# Mutations in a helical minibinder against PurS

The binder covers a largely helical surface of PurS, a subunit of phosphoribosylformylglycinamidine synthase, here from Nitrososphaerota. The surface mixes charged and nonpolar side chains and is bordered by loops. All structures and binding outcomes below are computed predictions, with no experimental measurement behind them.

Target sequence: MGRYLVVVTIENKEQVGDPEGETIKKDLIFRSGYSNVESVRSAKCYNIIINTETENEAEKEVTRLCDELRIYNPIVSNCSIGPITKLSK

Starting binder, 75 residues: SSEEEDARLVARTRRQVEAIAESGLSDEEKLRKFEALLDGLRAAGSYSPEGIQVIILIARMMNDVLVRIVAAEAQ

Co-folded model of the target and the binder:
Amino acid sequence: MGRYLVVVTIENKEQVGDPEGETIKKDLIFRSGYSNVESVRSAKCYNIIINTETENEAEKEVTRLCDELRIYNPIVSNCSIGPITKLSK
Amino acid sequence: SSEEEDARLVARTRRQVEAIAESGLSDEEKLRKFEALLDGLRAAGSYSPEGIQVIILIARMMNDVLVRIVAAEAQ
Repeated sequence: MGRYLVVVTIENKEQVGDPEGETIKKDLIFRSGYSNVESVRSAKCYNIIINTETENEAEKEVTRLCDELRIYNPIVSNCSIGPITKLSK
Repeated sequence: SSEEEDARLVARTRRQVEAIAESGLSDEEKLRKFEALLDGLRAAGSYSPEGIQVIILIARMMNDVLVRIVAAEAQ
């Protein structure tokens, strides 16, 4: 048994738009003089700790639970899995 | 003072955001009203710490409403 940290990232699909990211870029970053920032995307992150025998099992289990439990709406969002880190205890 | 006037505008805008969010308006109407409130803070230059917090709040509310609009259109 290993103990794995699996990062799940959920963000709007490109065609949906991202008012939060655009506002952070426009009203905070650009207004403060950071002109070299080209884009900002907002996302929701879930840090999931799971106990499985292998890293592959951790990836598969988290992928399955994300899809089956509908923790994101696939019509409007992308869900990406990773990185996966083995925790020492 | 102009700091006090700004604080009153920011506080009023926060209350308007809450009222719009809790209203029975359509999501499209909510989005339009949030955009107008955000534009109002921009025009007033309301970039105090409190003003920035309300700007971010509005943007998050706009994101939530936009997602619902697009999801409904896809169905």

The binder's third helix runs from target L28 and I24, past T23, E20 and P19, to V16 and V76. Its second helix and the following loop face target K26, D27 and R31. Each trial mutates the parent, meaning the best design so far, and is compared with it.

## Trial 1: R42I/I56V/V70I

Binder R42, in helix 2, forms a salt bridge with target D27 and rests against the like-charged K26. In helix 3, I56 touches target I24, and V70 touches target V16 and V76. The triple mutant is predicted to bind more loosely, so the parent stays.

I42 still meets D27 but cannot pair with its charge, V56 only grazes the target, and I70 keeps the valine's partners. Binder Y47 also loses its hydrogen bond to D27. Weaker polar pairing and thinner packing could each contribute.

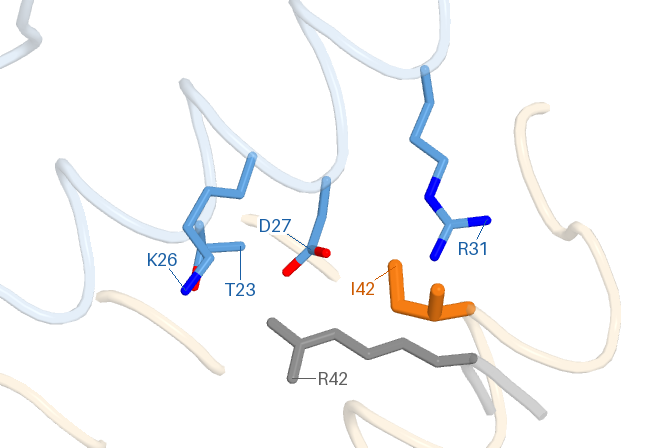
R42I near target T23, K26, D27 and R31, with the old side chain gray, the new one orange and target residues blue. Throughout, dashed lines are the polar contacts of just the one model drawn; the text counts only contacts that most of the models share.

## Trial 2: R42W/A59L/V67E

R42 pairs with target D27, while in helix 3, A59 sits against target E20 and T23 and V67 against target V76. If the binder takes on these mutations, its engagement will likely be severely impaired, and they are dropped.

The variant has no reliable modelled placement. Losing the salt bridge, crowding the alanine's site and putting a charge beside a valine are all possible causes.

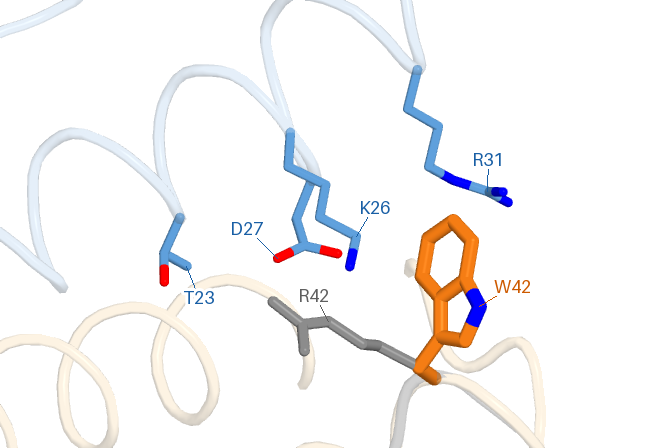
R42W, laid onto the parent's pose, with target T23, K26, D27 and R31.

## Trial 3: Y47H/A59S/V70P

Binder Y47, in the loop, hydrogen-bonds to target D27 and lies against R31. A59 contacts target E20 and T23, and V70 contacts target V16 and V76. One would expect this variant to bind more weakly than the parent, which is retained.

H47 hydrogen-bonds to R31 but leaves D27, and S59 gains a hydrogen bond to T23. P70 makes no lasting contact, and proline tends to distort helices. The new polar bonds apparently fail to offset these losses.

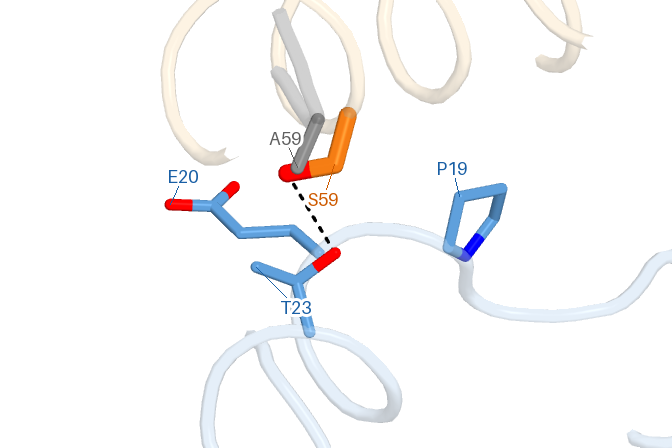
A59S with target P19, E20 and T23.

## Trial 4: R60I

Binder R60, in helix 3, lies against target E20 and forms a salt bridge with it. R60I is predicted to be about neutral for binding and is not adopted.

I60 still touches E20, and binder N63 gains a hydrogen bond to target N12. The salt bridge seems dispensable, perhaps because exposed charges are almost as well satisfied by water.

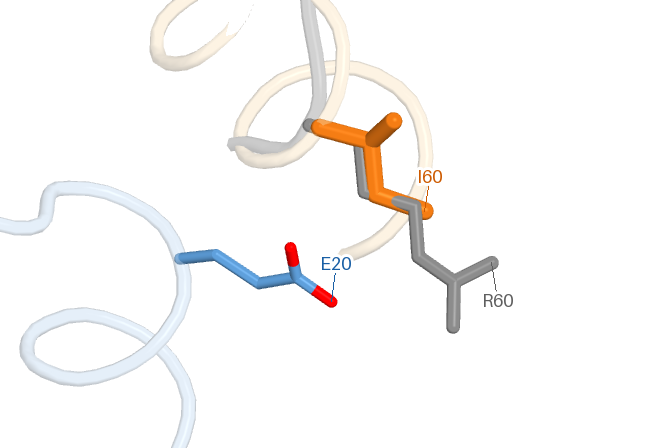
R60I beside target E20.

## Trial 5: L66F

Binder L66, in helix 3, nestles against target V16 and P19. In the prediction, the L66F mutant looks like a large step backward, and leucine stays.

No dependable binding arrangement emerges. Phenylalanine is nonpolar too, so the likely problem is shape: a broad, rigid ring may not fit where the branched leucine does.

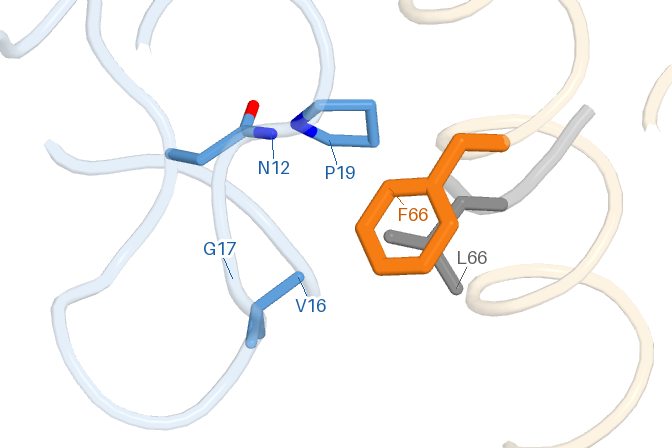
L66F with target N12, V16, G17 and P19.

## Trial 6: R42Y

This mutation alone replaces the arginine that contacts target K26 and pairs with D27. The resulting binder is predicted to be far looser than the parent and is discarded.

Its position on the target is uncertain. Tyrosine lacks arginine's charge and flexibility, and since the isoleucine and tryptophan variants also lost ground, albeit alongside other mutations, the D27 salt bridge probably matters.

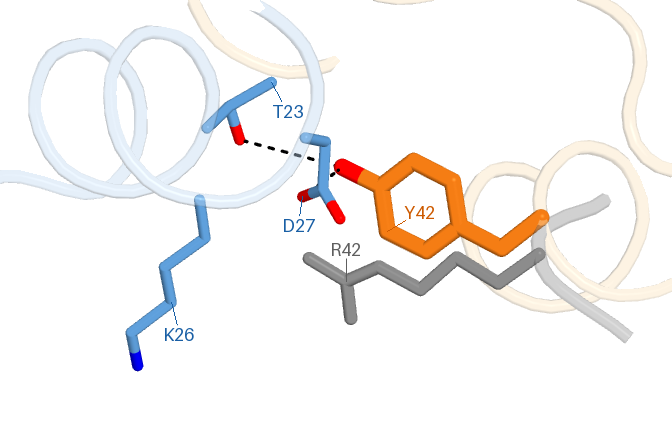
R42Y with target T23, K26 and D27.

## Trial 7: N63W

Binder N63, midway along helix 3, only brushes target N12, D18, P19 and E20. With N63W, engagement of the target will likely be greatly impaired, so the parent stands.

The complex cannot be modelled with confidence. Light contact need not mean spare room, and a bulky indole probably cannot settle among these mostly polar neighbours.

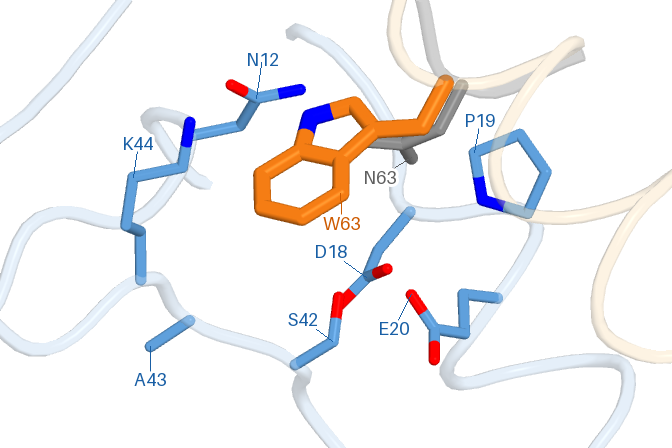
N63W with target N12, D18, P19, E20, S42, A43 and K44.

## Trial 8: Y47R

The binder's Y47 rests on target D27 and R31, with a hydrogen bond to D27. The Y47R variant is expected to bind more weakly and is not kept.

R47 forms no salt bridge with D27 and instead sits close to the like-charged R31. Repulsion may add to the cost, while loss of the D27 contact is shared with the earlier histidine variant.

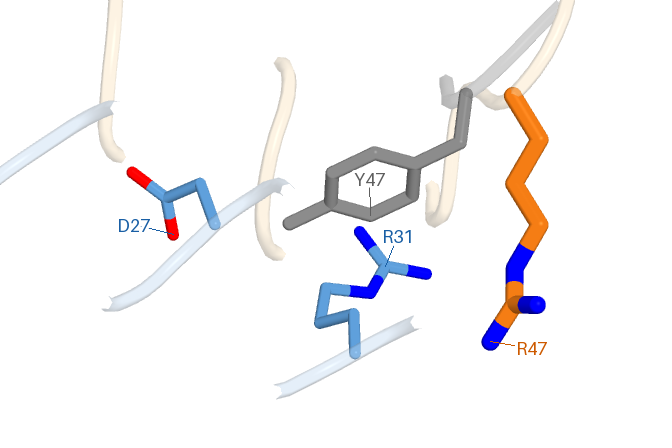
Y47R with target D27 and R31.

## Trial 9: A71L

Binder A71, near the end of helix 3, scarcely reaches target N73, I75 and V76. A71L is a predicted gain for binding and becomes the parent.

L71 packs against I75 and V76, and binder L66 now meets target G17. The longer side chain probably covers nonpolar loop surface that alanine leaves exposed, while still suiting a helix.

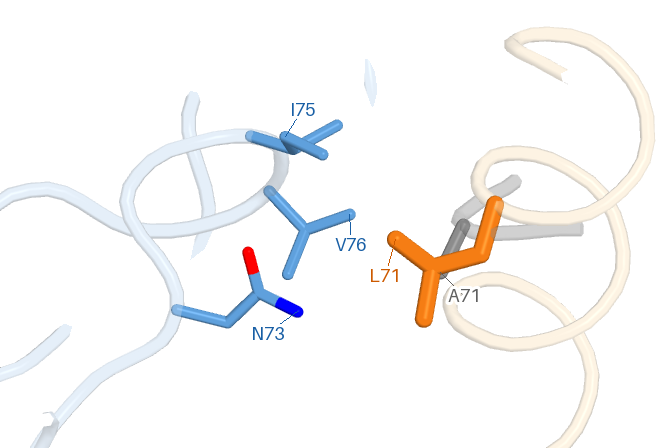
A71L with target N73, I75 and V76.

## Trial 10: I56F/R60K/L71T

In the parent, I56 contacts target I24, R60 pairs with target E20, and L71 covers target I75 and V76. As modelled, this mutant looks like a step backward, and the parent is unchanged.

F56 spreads across E20, T23, I24 and L28, but binder I52 loses L28 and A59 shifts from E20 and T23 to P19. K60 holds no steady contact, and T71 hardly reaches the loop. Giving up the leucine's packing is a plausible cause, though the ring may also displace its neighbours.

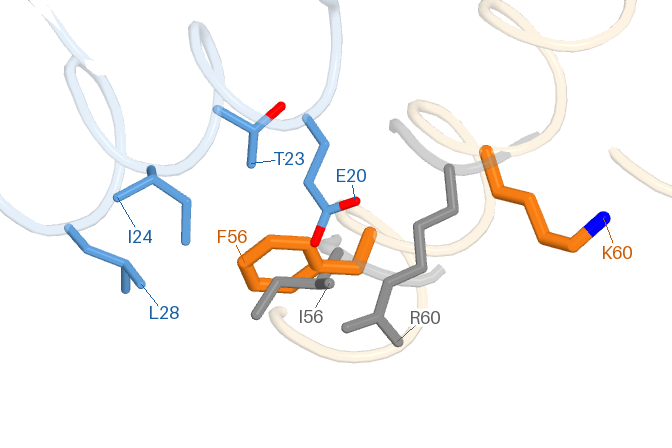
I56F and R60K with target E20, T23, I24 and L28.

## Trial 11: R60M/L66N/V67T

Binder R60 pairs with target E20, L66 lies on target G17 and P19, and V67 touches target V76. The combination is predicted to give a much looser binder and is set aside.

M60 and T67 still touch E20 and V76, respectively. N66 trades the leucine's packing for a hydrogen bond to the V16 backbone. Because position 60 tolerated isoleucine, suspicion falls on the polar replacements at 66 and 67, though neither is isolated.

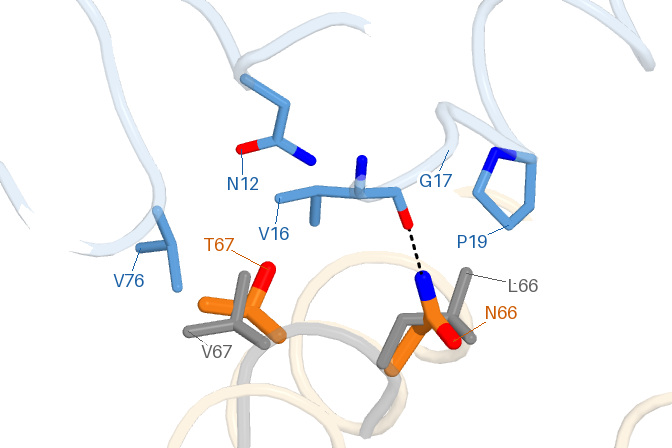
L66N and V67T with target N12, V16, G17, P19 and V76.

## Trial 12: V17A/I55M/L57F

Binder V17, in helix 1, and L57, in helix 3, have no steady target contact, while I55 skims target T23 and D27. If the binder takes on these mutations, its engagement will likely be enhanced, and all three are carried forward.

M55 reaches D27, and binder A59 adds contact with target P19. A17 and F57 remain off the interface. Methionine's reach may help, as may changes within the binder's fold, but the credit cannot be assigned.

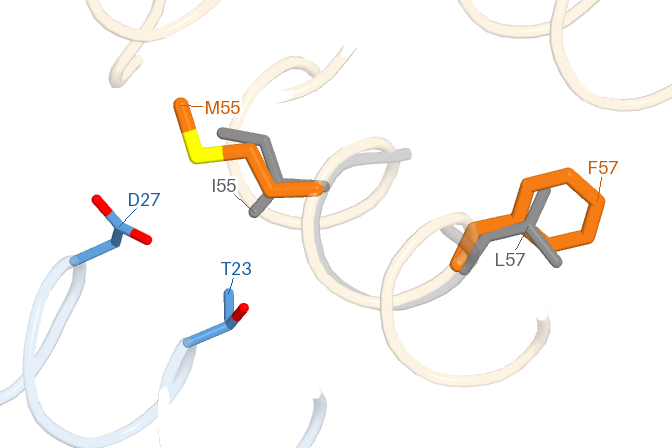
I55M and L57F with target T23 and D27.

## Trial 13: L66Y

Binder L66 rests on target G17 and P19. One would expect the L66Y variant to bind far more weakly than the parent, which is retained.

Y66 keeps P19 but loses G17. Hydrogen bonds also vanish between binder Y47 and target D27, and between binder N63 and target S42. As with phenylalanine, the ring seems to fit poorly, here perhaps shifting the whole binder.

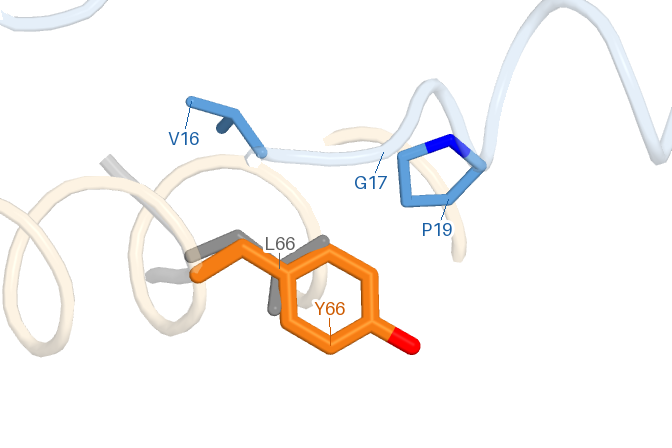
L66Y with target V16, G17 and P19.

## Trial 14: D39E

Binder D39, in helix 2, makes no persistent contact with the target. D39E is computed to be roughly neutral for binding, and aspartate stays.

E39 makes no such contact either. A slightly longer side chain of the same charge presumably changes little here.

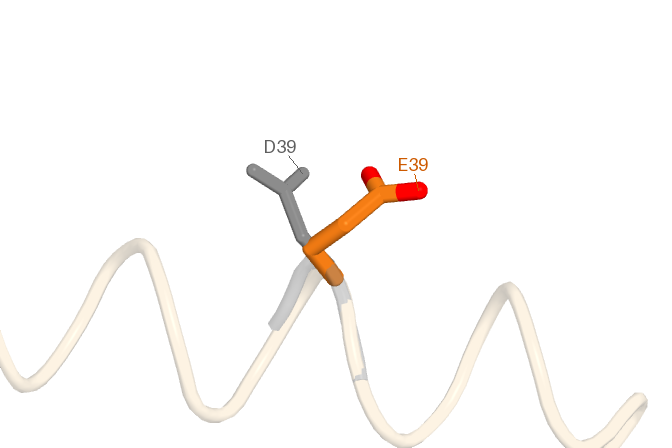
D39E, with no target residue close enough to draw.

## Trial 15: L66R

The leucine lying against target G17 and P19 is now replaced by arginine. This mutant looks like a step backward in predicted binding and is dropped.

R66 touches V16 and P19 and hydrogen-bonds to the V16 backbone, but loses G17. Its flexible stem may partly imitate leucine, which would explain a milder loss than with the aromatics, but its charge probably suits this patch poorly.

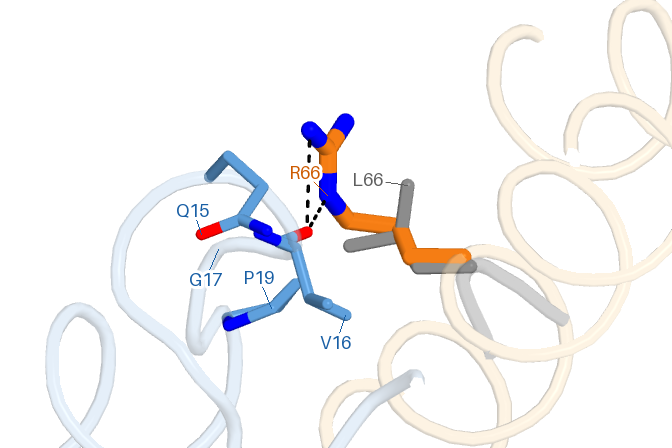
L66R with target Q15, V16, G17 and P19.

## Trial 16: M55L

Binder M55, in helix 3, leans on target D27. The M55L binder is predicted to be about as tight as the parent, so methionine remains.

L55 only skims T23 and D27, as isoleucine did. The methionine contact therefore appears to add little and may not explain the gain in trial 12.

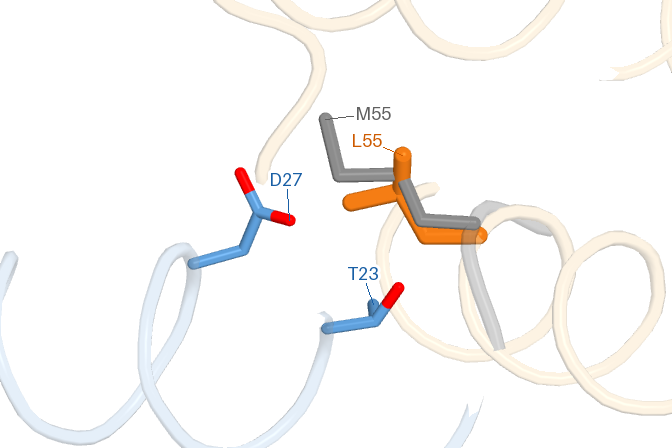
M55L with target T23 and D27.

## Trial 17: M61N

Binder M61, in helix 3, has no lasting target contact. With M61N, engagement will likely be enhanced, and the variant becomes the parent.

N61 also stays off the target, so the contacts do not explain the gain. An indirect effect through the binder's own structure is possible.

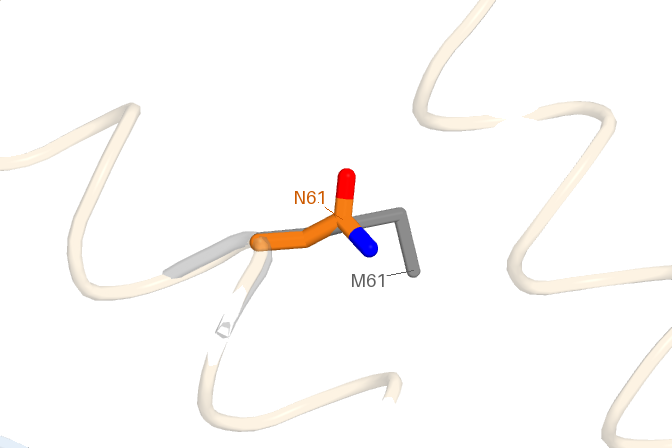
M61N, with no target residue close enough to draw.

## The final design

The best design overall carries V17A/I55M/L57F/M61N/A71L. It is predicted to bind far better than the starting design, with a confidently modelled interface.

Final sequence: SSEEEDARLVARTRRQAEAIAESGLSDEEKLRKFEALLDGLRAAGSYSPEGIQVMIFIARNMNDVLVRIVLAEAQ

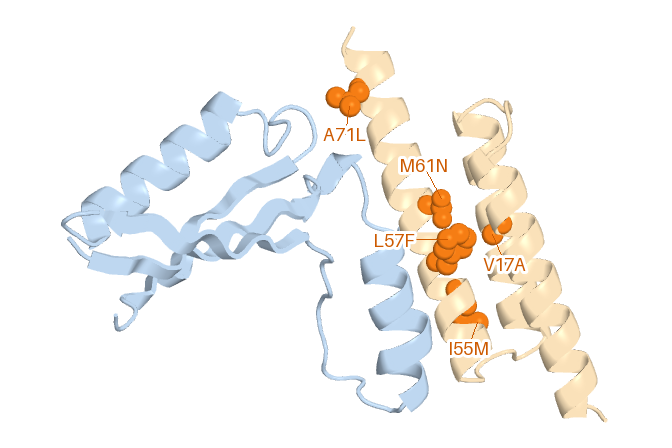
The final complex, with the target pale blue, the binder pale orange and side chains that differ from the start as orange spheres.

## What the predictions favor against PurS

The predictions favor aliphatic side chains toward the end of binder helix 3: leucine at 66 against target G17 and P19, and leucine at 71 against target I75 and V76. Binder V67 and V70 extend this nonpolar cover over target V76 and V16. I52, I56, A59 and M62 line the target helix, although none was varied alone.

Target D27 appears best served by a salt bridge from binder R42 and a hydrogen bond from binder Y47. Position 63 suits a compact polar residue, and in the final model its asparagine hydrogen-bonds to target D18, S42 and the E20 backbone. Position 60 tolerates isoleucine, and 55 accepts methionine or leucine.

The predictions disfavor aromatic rings at binder positions 42, 63 and 66, and arginine at 47 or 66. Across these trials, a new hydrogen bond does not appear to make up for displacing a well-fitted side chain.